Interviewer: The target is protein TonB from Massilia.

Target sequence: MPDSVTTEPVVNFKSCRKPEYPPQALAAKVEGTVTLAFLVRADGTVREVVVRKTSGNASLDETARAALAKCRFQPGTVNGAPKEQWTELKYAWVPE

Starting nanobody sequence: EVQLVESGGGLVQAGGSLRLSCVASGIFYSASRMAWYRQPPGNERDWVATIHRKRTKYADSVKGRFTVSRDNAKNTLYLQMNSLEPEDTATYYCWDRNFKIWGQGTLVTVSS

This is the structural model for those sequences.
């Protein structure tokens, strides 16, 4: 038998809450990109979000982590069955 | 892995229209500054249009003919090209300024 067949979780971008720019970071025009790892349950909800690579600003990192934890996903699968899996997404903090 | 994939290029007659798409994976487009560039045969890569949120800017050579837009639900950037001219012949690339990632490009050929 071949090795197991897996698919990664796929985010439903429409379901995500937009992170709100922390006021002090926005005023100072602090920018950065953060890499977040999402532990996506078999039902497509997020169990945990971890900062894998910091933006360089802890407030930006935490704000993105907390807001994007509300995203819904099409769950990952193992041999066609939904299974809890990690996936990674990047978010760019860009002042207006 | 962050990837940008363009599509929608092809052969079109002068005066025609095309819509290019750029689909992103691994990023949230809504926060990124995105752009379209083009590289005419034998020439340098030239800026075409920029979008950030709802703000857009265009190169003088394409103003009034090209429109950049995006659909955040599909994580897709679009370039609507109308009134195409032979001088618009180029490989078109999408660019994410924040992550500094290029797509592989899609060829547009505009014949007389």
């Amino acid at each position: 038998m071949p090795d197991s067949v897996t698919t990664e979780p796929v985010v439903n971008f429409k379901s995500c809450r937009k992170p709100e720019y922390p006021p002090q970071a926005l005023a100072a025009k602090v920018e950065g990109t953060v890499t977040l790892a999402f532990l996506v349950r078999a039902d497509g909800t997020v169990r945990e979000v971890v900062v894998r690579k910091t933006s360089g600003n802890a407030s930006l990192d935490e704000t993105a982590r907390a807001a994007l934890a509300k995203c819904r996903f099409q769950p990952g699968t193992v041999n066609g069955a939904p299974k809890e899996q990690w996936t990674e997404l990047k978010y760019a903090w860009v002042p207006e | 892995e962050v990837q940008l994939v363009e599509s929608g290029g092809g052969l079109v007659q002068a005066g025609g229209s095309l819509r290019l798409s750029c689909v992103a994976s691994g990023i949230f487009y809504s926060a990124s500054r995105m752009a379209w560039y083009r590289q005419p045969p034998g020439n340098e890569r030239d800026w075409v249009a920029t979008i950030h949120r709802k703000r857009t800017k265009y190169a003088d050579s394409v103003k009034g003919r090209f429109t950049v837009s995006r659909d955040n639900a599909k994580n897709t950037l679009y370039l609507q090209m109308n009134s195409l001219e032979p001088e618009d012949t180029a490989t078109y690339y999408c660019w994410d300024r924040n992550f500094k990632i290029w797509g592989q490009g899609t060829l547009v050929t505009v014949s007389s």

Designer: Every structure and binding outcome here is a prediction, and nothing is measured.

Interviewer: With each chain numbered sequentially, what does F99A do in the binder's CDR3 loop?

Designer: The variant is expected to be a weaker binder than the start. Phe99 rests against the target's Thr33, Lys90 and Ala92, whereas alanine keeps no lasting contact. The binder's Ile27 gains contact with Lys90, apparently too little to replace the ring. Phe99 stays.

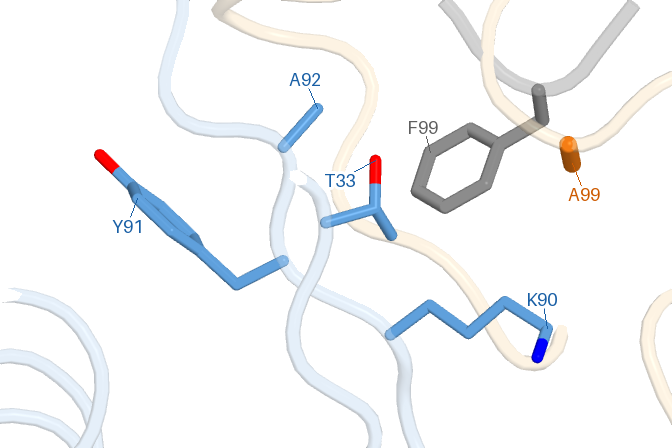
F99A is shown with the old side chain in gray, the new one in orange, and target Thr33, Lys90, Tyr91 and Ala92 in blue. In every panel, a dashed line is a polar contact in that particular model; some don't hold up in repeat predictions, and the text doesn't count them.

Interviewer: What about R53H, in CDR2?

Designer: The modelled interface improves, making this the best design so far. Both residues hydrogen-bond to the backbone of target Val94 and lie against Glu96, but arginine also puts a positive charge near target Lys18. Mostly neutral histidine probably relieves that repulsion. The binder's Ala31 also meets Val94, and its His52 gains a hydrogen bond to the backbone of target Pro95.

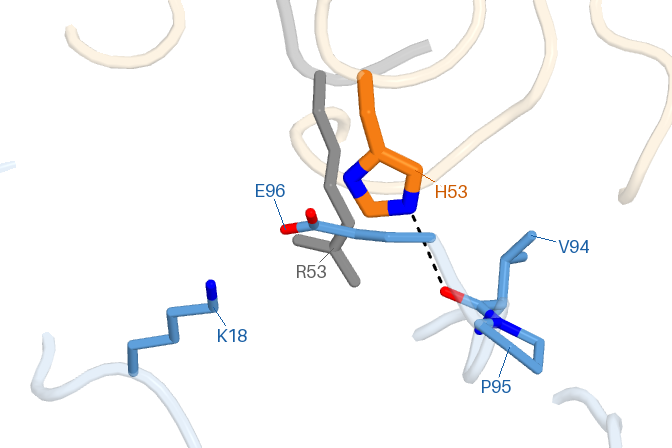
R53H is shown with target Lys18, Val94, Pro95 and Glu96.

Interviewer: How does S30E fare in CDR1?

Designer: It is predicted to stabilize the complex and is carried forward. Serine has no persistent partner, while glutamate just reaches target Lys18. Attraction between their opposite charges may outweigh the loss of contact between binder Ala31 and target Val94.

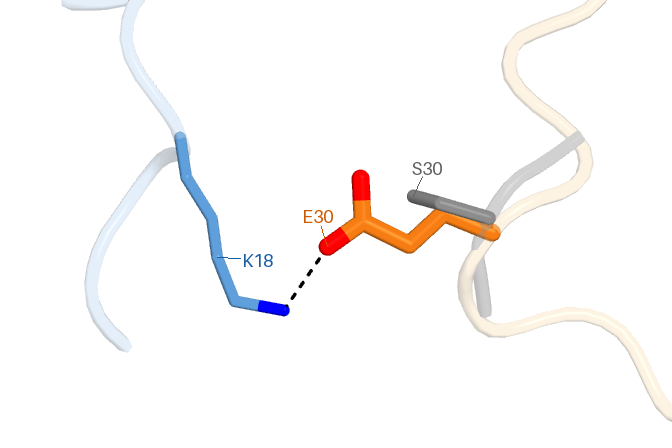
S30E is shown with target Lys18.

Interviewer: And a glutamate in CDR2, R55E?

Designer: That variant is expected to be a much weaker binder, so Arg55 stays. Arginine hydrogen-bonds to the backbone of target Glu96, and glutamate holds no stable contact. Its side chain cannot donate that bond, and the acidic Glu96 may also repel it.

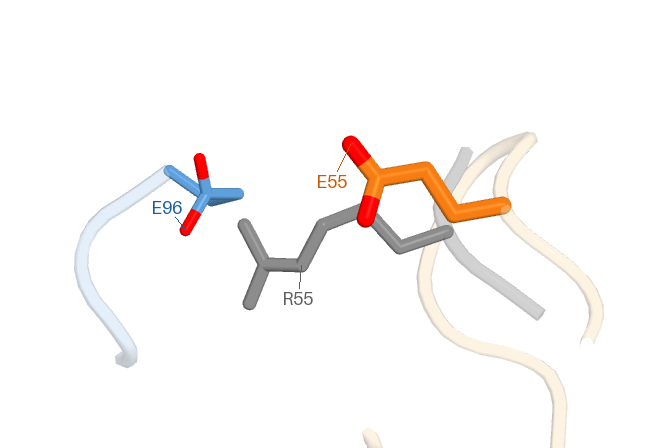
R55E is shown with target Glu96.

Interviewer: What happens with H52L, in the same loop?

Designer: The modelled interface is about as good as before, and His52 is retained. Leucine still touches target Val94 but gives up the Glu96 contact and the bond to Pro95's backbone. Binder Arg33 also leaves Val94. The contacts don't explain why these losses cost so little.

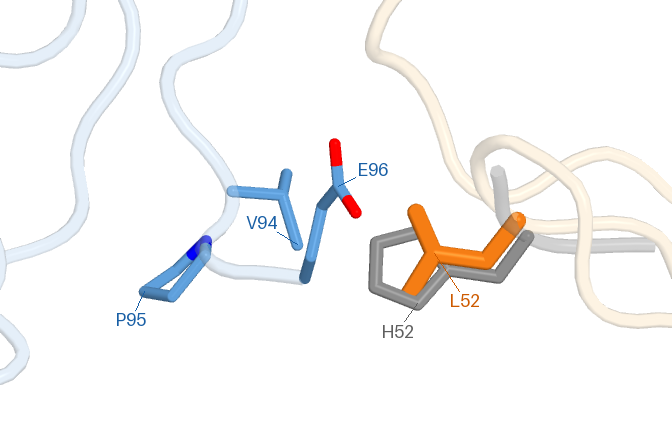
H52L is shown with target Val94, Pro95 and Glu96.

Interviewer: Back in CDR3, what does F99L do?

Designer: It is predicted to destabilize the complex and is dropped. In the best design so far, Phe99 spans target Thr33, Lys90, Tyr91 and Ala92. Leucine reaches only Lys90, although binder Phe28 picks up target Val11. Hydrophobic character alone seems insufficient without the ring's broad face.

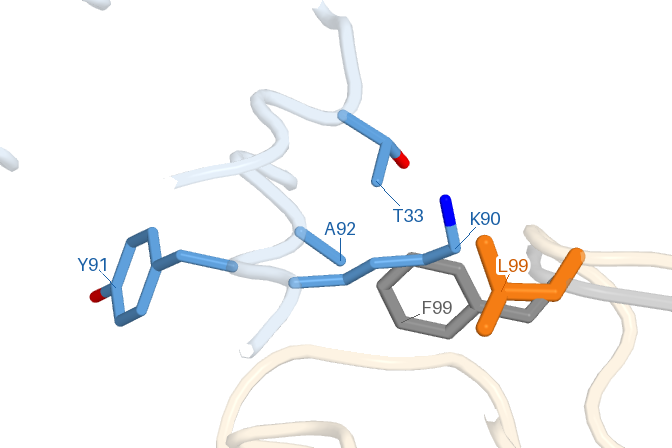
F99L is shown with target Thr33, Lys90, Tyr91 and Ala92.

Interviewer: How about I27L, in CDR1?

Designer: The modelled interface deteriorates, so Ile27 remains. Isoleucine grazes target Phe13, Leu89 and Lys90, while leucine settles against Lys90 alone. Isoleucine branches closer to the backbone, which may help hold this stretch in an extended shape.

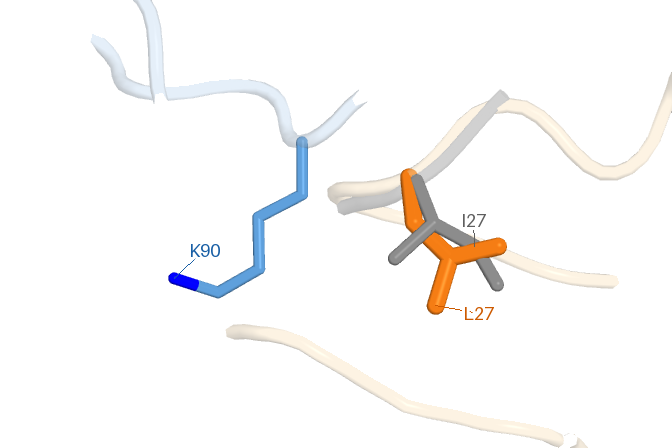
I27L is shown with target Lys90.

Interviewer: Further along that loop, what comes of A31G?

Designer: This variant is expected to be a stronger binder and becomes the best design so far. Either residue only brushes target Ala92 and Val94. The gains lie elsewhere: binder Glu30 now rests against target Lys18, and framework Ala73 forms a backbone-to-backbone hydrogen bond with target Lys14. Removing the methyl group may let the binder seat itself more closely.

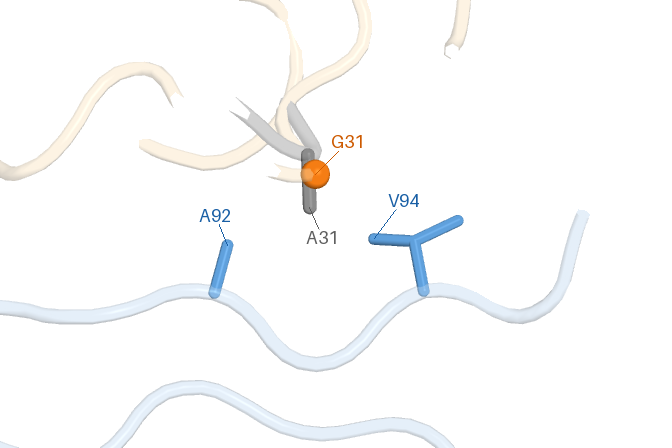
A31G is shown with target Ala92 and Val94.

Interviewer: What does a larger ring do in CDR3, with F99W?

Designer: The modelled interface deteriorates sharply, and Phe99 is kept. Tryptophan retains target Thr33, Lys90 and Tyr91 but loses Ala92, and binder Arg33 comes away from target Val94. The extra bulk may shift the neighboring parts of the interface.

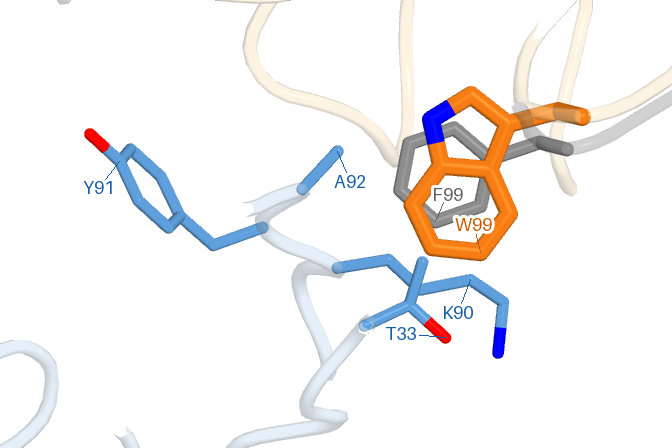
F99W is shown with target Thr33, Lys90, Tyr91 and Ala92.

Interviewer: And G26V, in CDR1?

Designer: It is predicted to destabilize the complex severely and is discarded. Gly26 makes a backbone-to-backbone hydrogen bond with target Lys90. With valine, no reliable bound arrangement emerges, so there are no new contacts to interpret. The pairing plausibly needs glycine's small size or its unusual backbone angles.

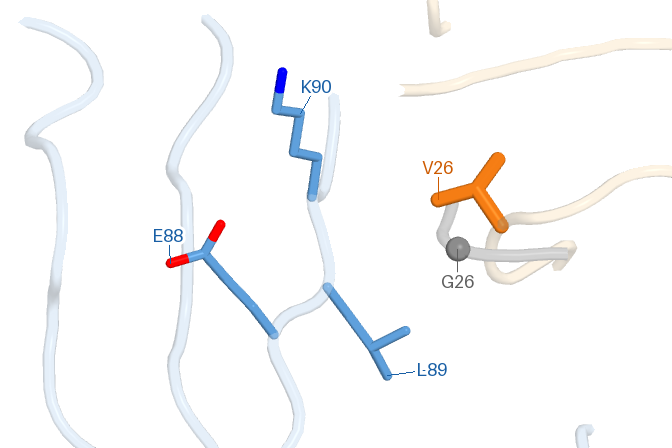
G26V is shown with target Glu88, Leu89 and Lys90.

Interviewer: What if the CDR3 ring gains a hydroxyl, through F99Y?

Designer: A weaker binder is expected, so phenylalanine stays. Tyrosine keeps the same partners and adds hydrogen bonds to the backbone of target Lys90 and Ala92, while binder Asn98 reaches target Val94. However, binder Glu30 loses a salt bridge with target Lys18, and binder Arg33 loses both a salt bridge with target Glu31 and its Val94 contact. Those losses may outweigh the local gains.

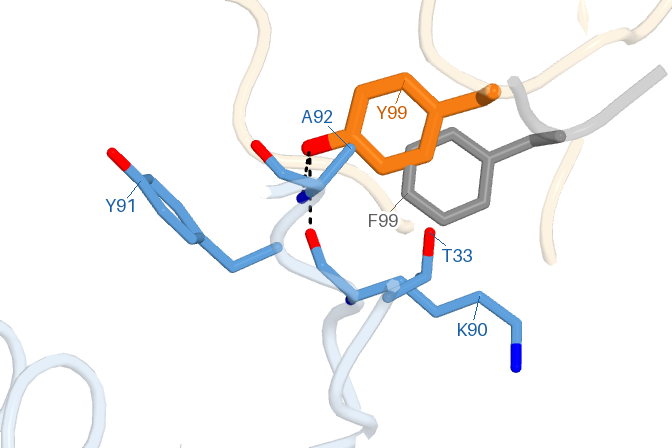
F99Y is shown with target Thr33, Lys90, Tyr91 and Ala92.

Interviewer: Next door, how does N98L turn out?

Designer: The modelled interface deteriorates greatly, and Asn98 remains. Asparagine sits against target Ala92, whereas leucine only skims Ala92 and Thr33. Binder Ser32 and His53 gain contacts with target Val94 and Pro95, respectively, but binder Arg33 and His52 both leave Val94, and the salt bridge to target Glu31 breaks. The small polar residue may help position the surrounding loops.

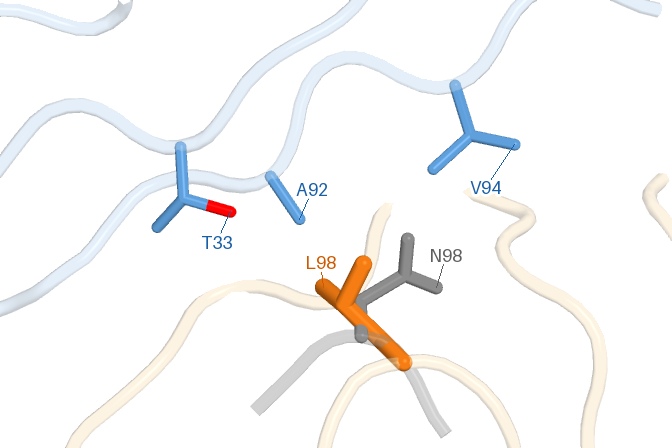
N98L is shown with target Thr33, Ala92 and Val94.

Interviewer: Returning to CDR2, what about H52F?

Designer: This mutation is predicted to destabilize the complex and is not kept. Phenylalanine lies against target Val94, Pro95 and Glu96, but histidine's hydrogen bond to Pro95 disappears, as does binder Arg33's contact with Val94. Leucine had both losses without a clear penalty in an earlier design, so the larger ring may be the problem.

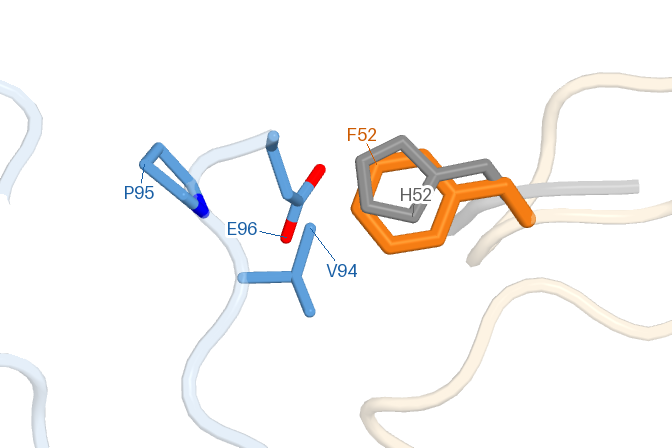
H52F is shown with target Val94, Pro95 and Glu96.

Interviewer: What does F28W do in CDR1?

Designer: The variant is expected to be a weaker binder, so Phe28 stays. Phenylalanine nestles among target Phe13, Cys16, Phe38, Leu68, Cys71, Leu89 and Tyr91. Tryptophan keeps the backbone bond to target Lys90 and reaches Lys18, but loses Phe38, Cys71 and Leu89. Binder Ala73 also loses its bond to target Lys14. The bigger ring probably cannot sit as deeply in this hydrophobic pocket.

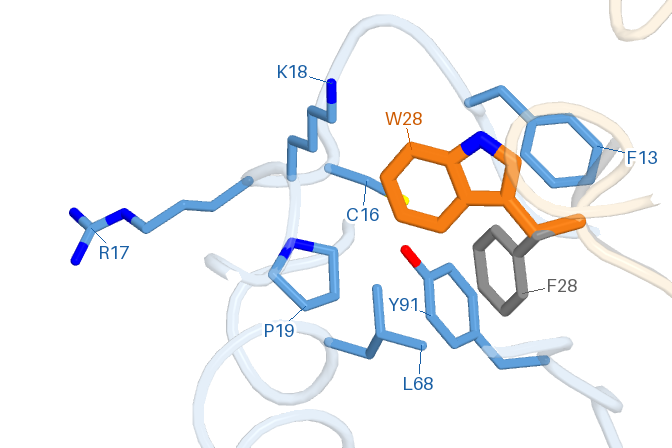
F28W is shown with target residues including Phe13, Cys16, Lys18, Leu68 and Tyr91.

Interviewer: And G31I, in the same loop?

Designer: It is predicted to destabilize the complex strongly, leaving Gly31 in place. Where glycine lightly touches target Ala92 and Val94, isoleucine presses against Tyr91 and Ala92. Binder Phe99 loses Tyr91, and the bond between binder Ala73 and target Lys14 disappears. Since glycine also outperforms alanine, there seems to be very little room here.

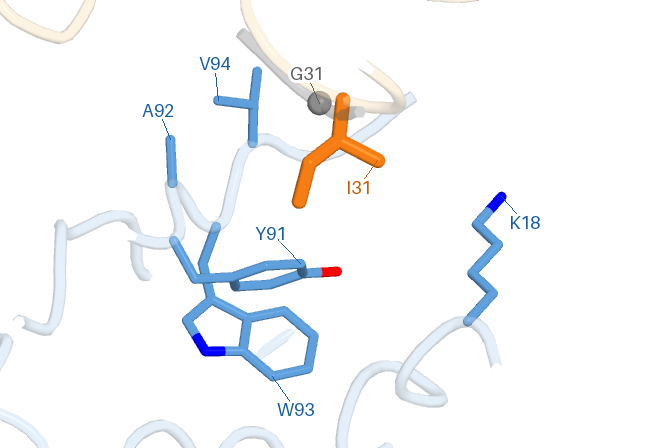
G31I is shown with target Lys18, Tyr91, Ala92, Trp93 and Val94.

Interviewer: How does Y29L, also in CDR1, compare?

Designer: The modelled interface improves, and the mutation is kept. Neither tyrosine nor leucine is in sustained contact with the target, so the contacts don't explain the gain.

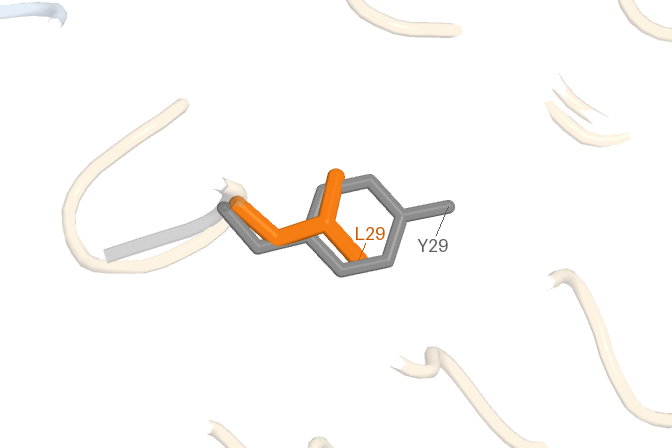
Y29L is shown, with no target residue near enough to be drawn.

Interviewer: Which design is best overall?

Designer: The one combining Y29L, S30E, A31G and R53H. It is expected to be a much stronger binder than the start, and its interface is predicted with confidence.

Final sequence: EVQLVESGGGLVQAGGSLRLSCVASGIFLEGSRMAWYRQPPGNERDWVATIHHKRTKYADSVKGRFTVSRDNAKNTLYLQMNSLEPEDTATYYCWDRNFKIWGQGTLVTVSS

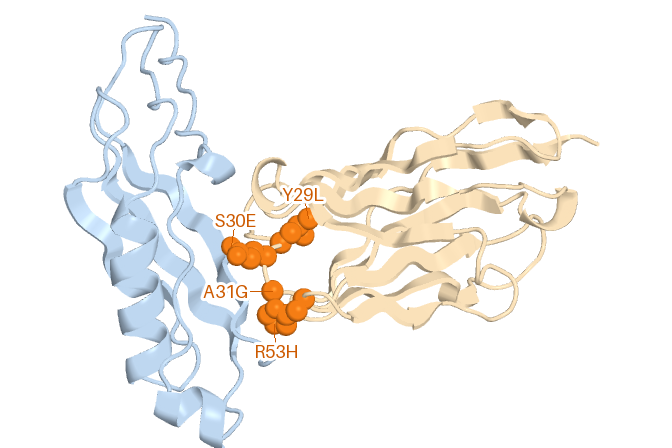
The final complex is shown with the target in pale blue, the binder in pale orange, and the Y29L, S30E, A31G and R53H side chains as orange spheres.

Interviewer: So what does this target want from a binder?

Designer: The predictions favor backbone pairing with the target strand at Lys90, through binder Gly26 and Phe28, with isoleucine between them. They favor phenylalanine at binder position 28, in the hydrophobic pocket, and at 99, across target Thr33 and Lys90 to Ala92. Glycine suits binder position 31, and asparagine suits 98.

Near target Lys18, they prefer an acidic Glu30 and a mostly neutral His53 on the binder. The binder's His52 and His53 hydrogen-bond to the backbone at target Pro95 and Val94, though leucine is tolerated at 52, and its Arg33 pairs with target Glu31. Leucine is preferred to tyrosine at binder position 29, for unclear reasons.

On the binder, the predictions argue against tryptophan at 28 or 99, smaller side chains or tyrosine at 99, branched side chains at 26 or 31, phenylalanine at 52, leucine at 27 or 98, and reversing the charge of Arg55. They favor preserving the fit of the whole interface over adding contacts at one position.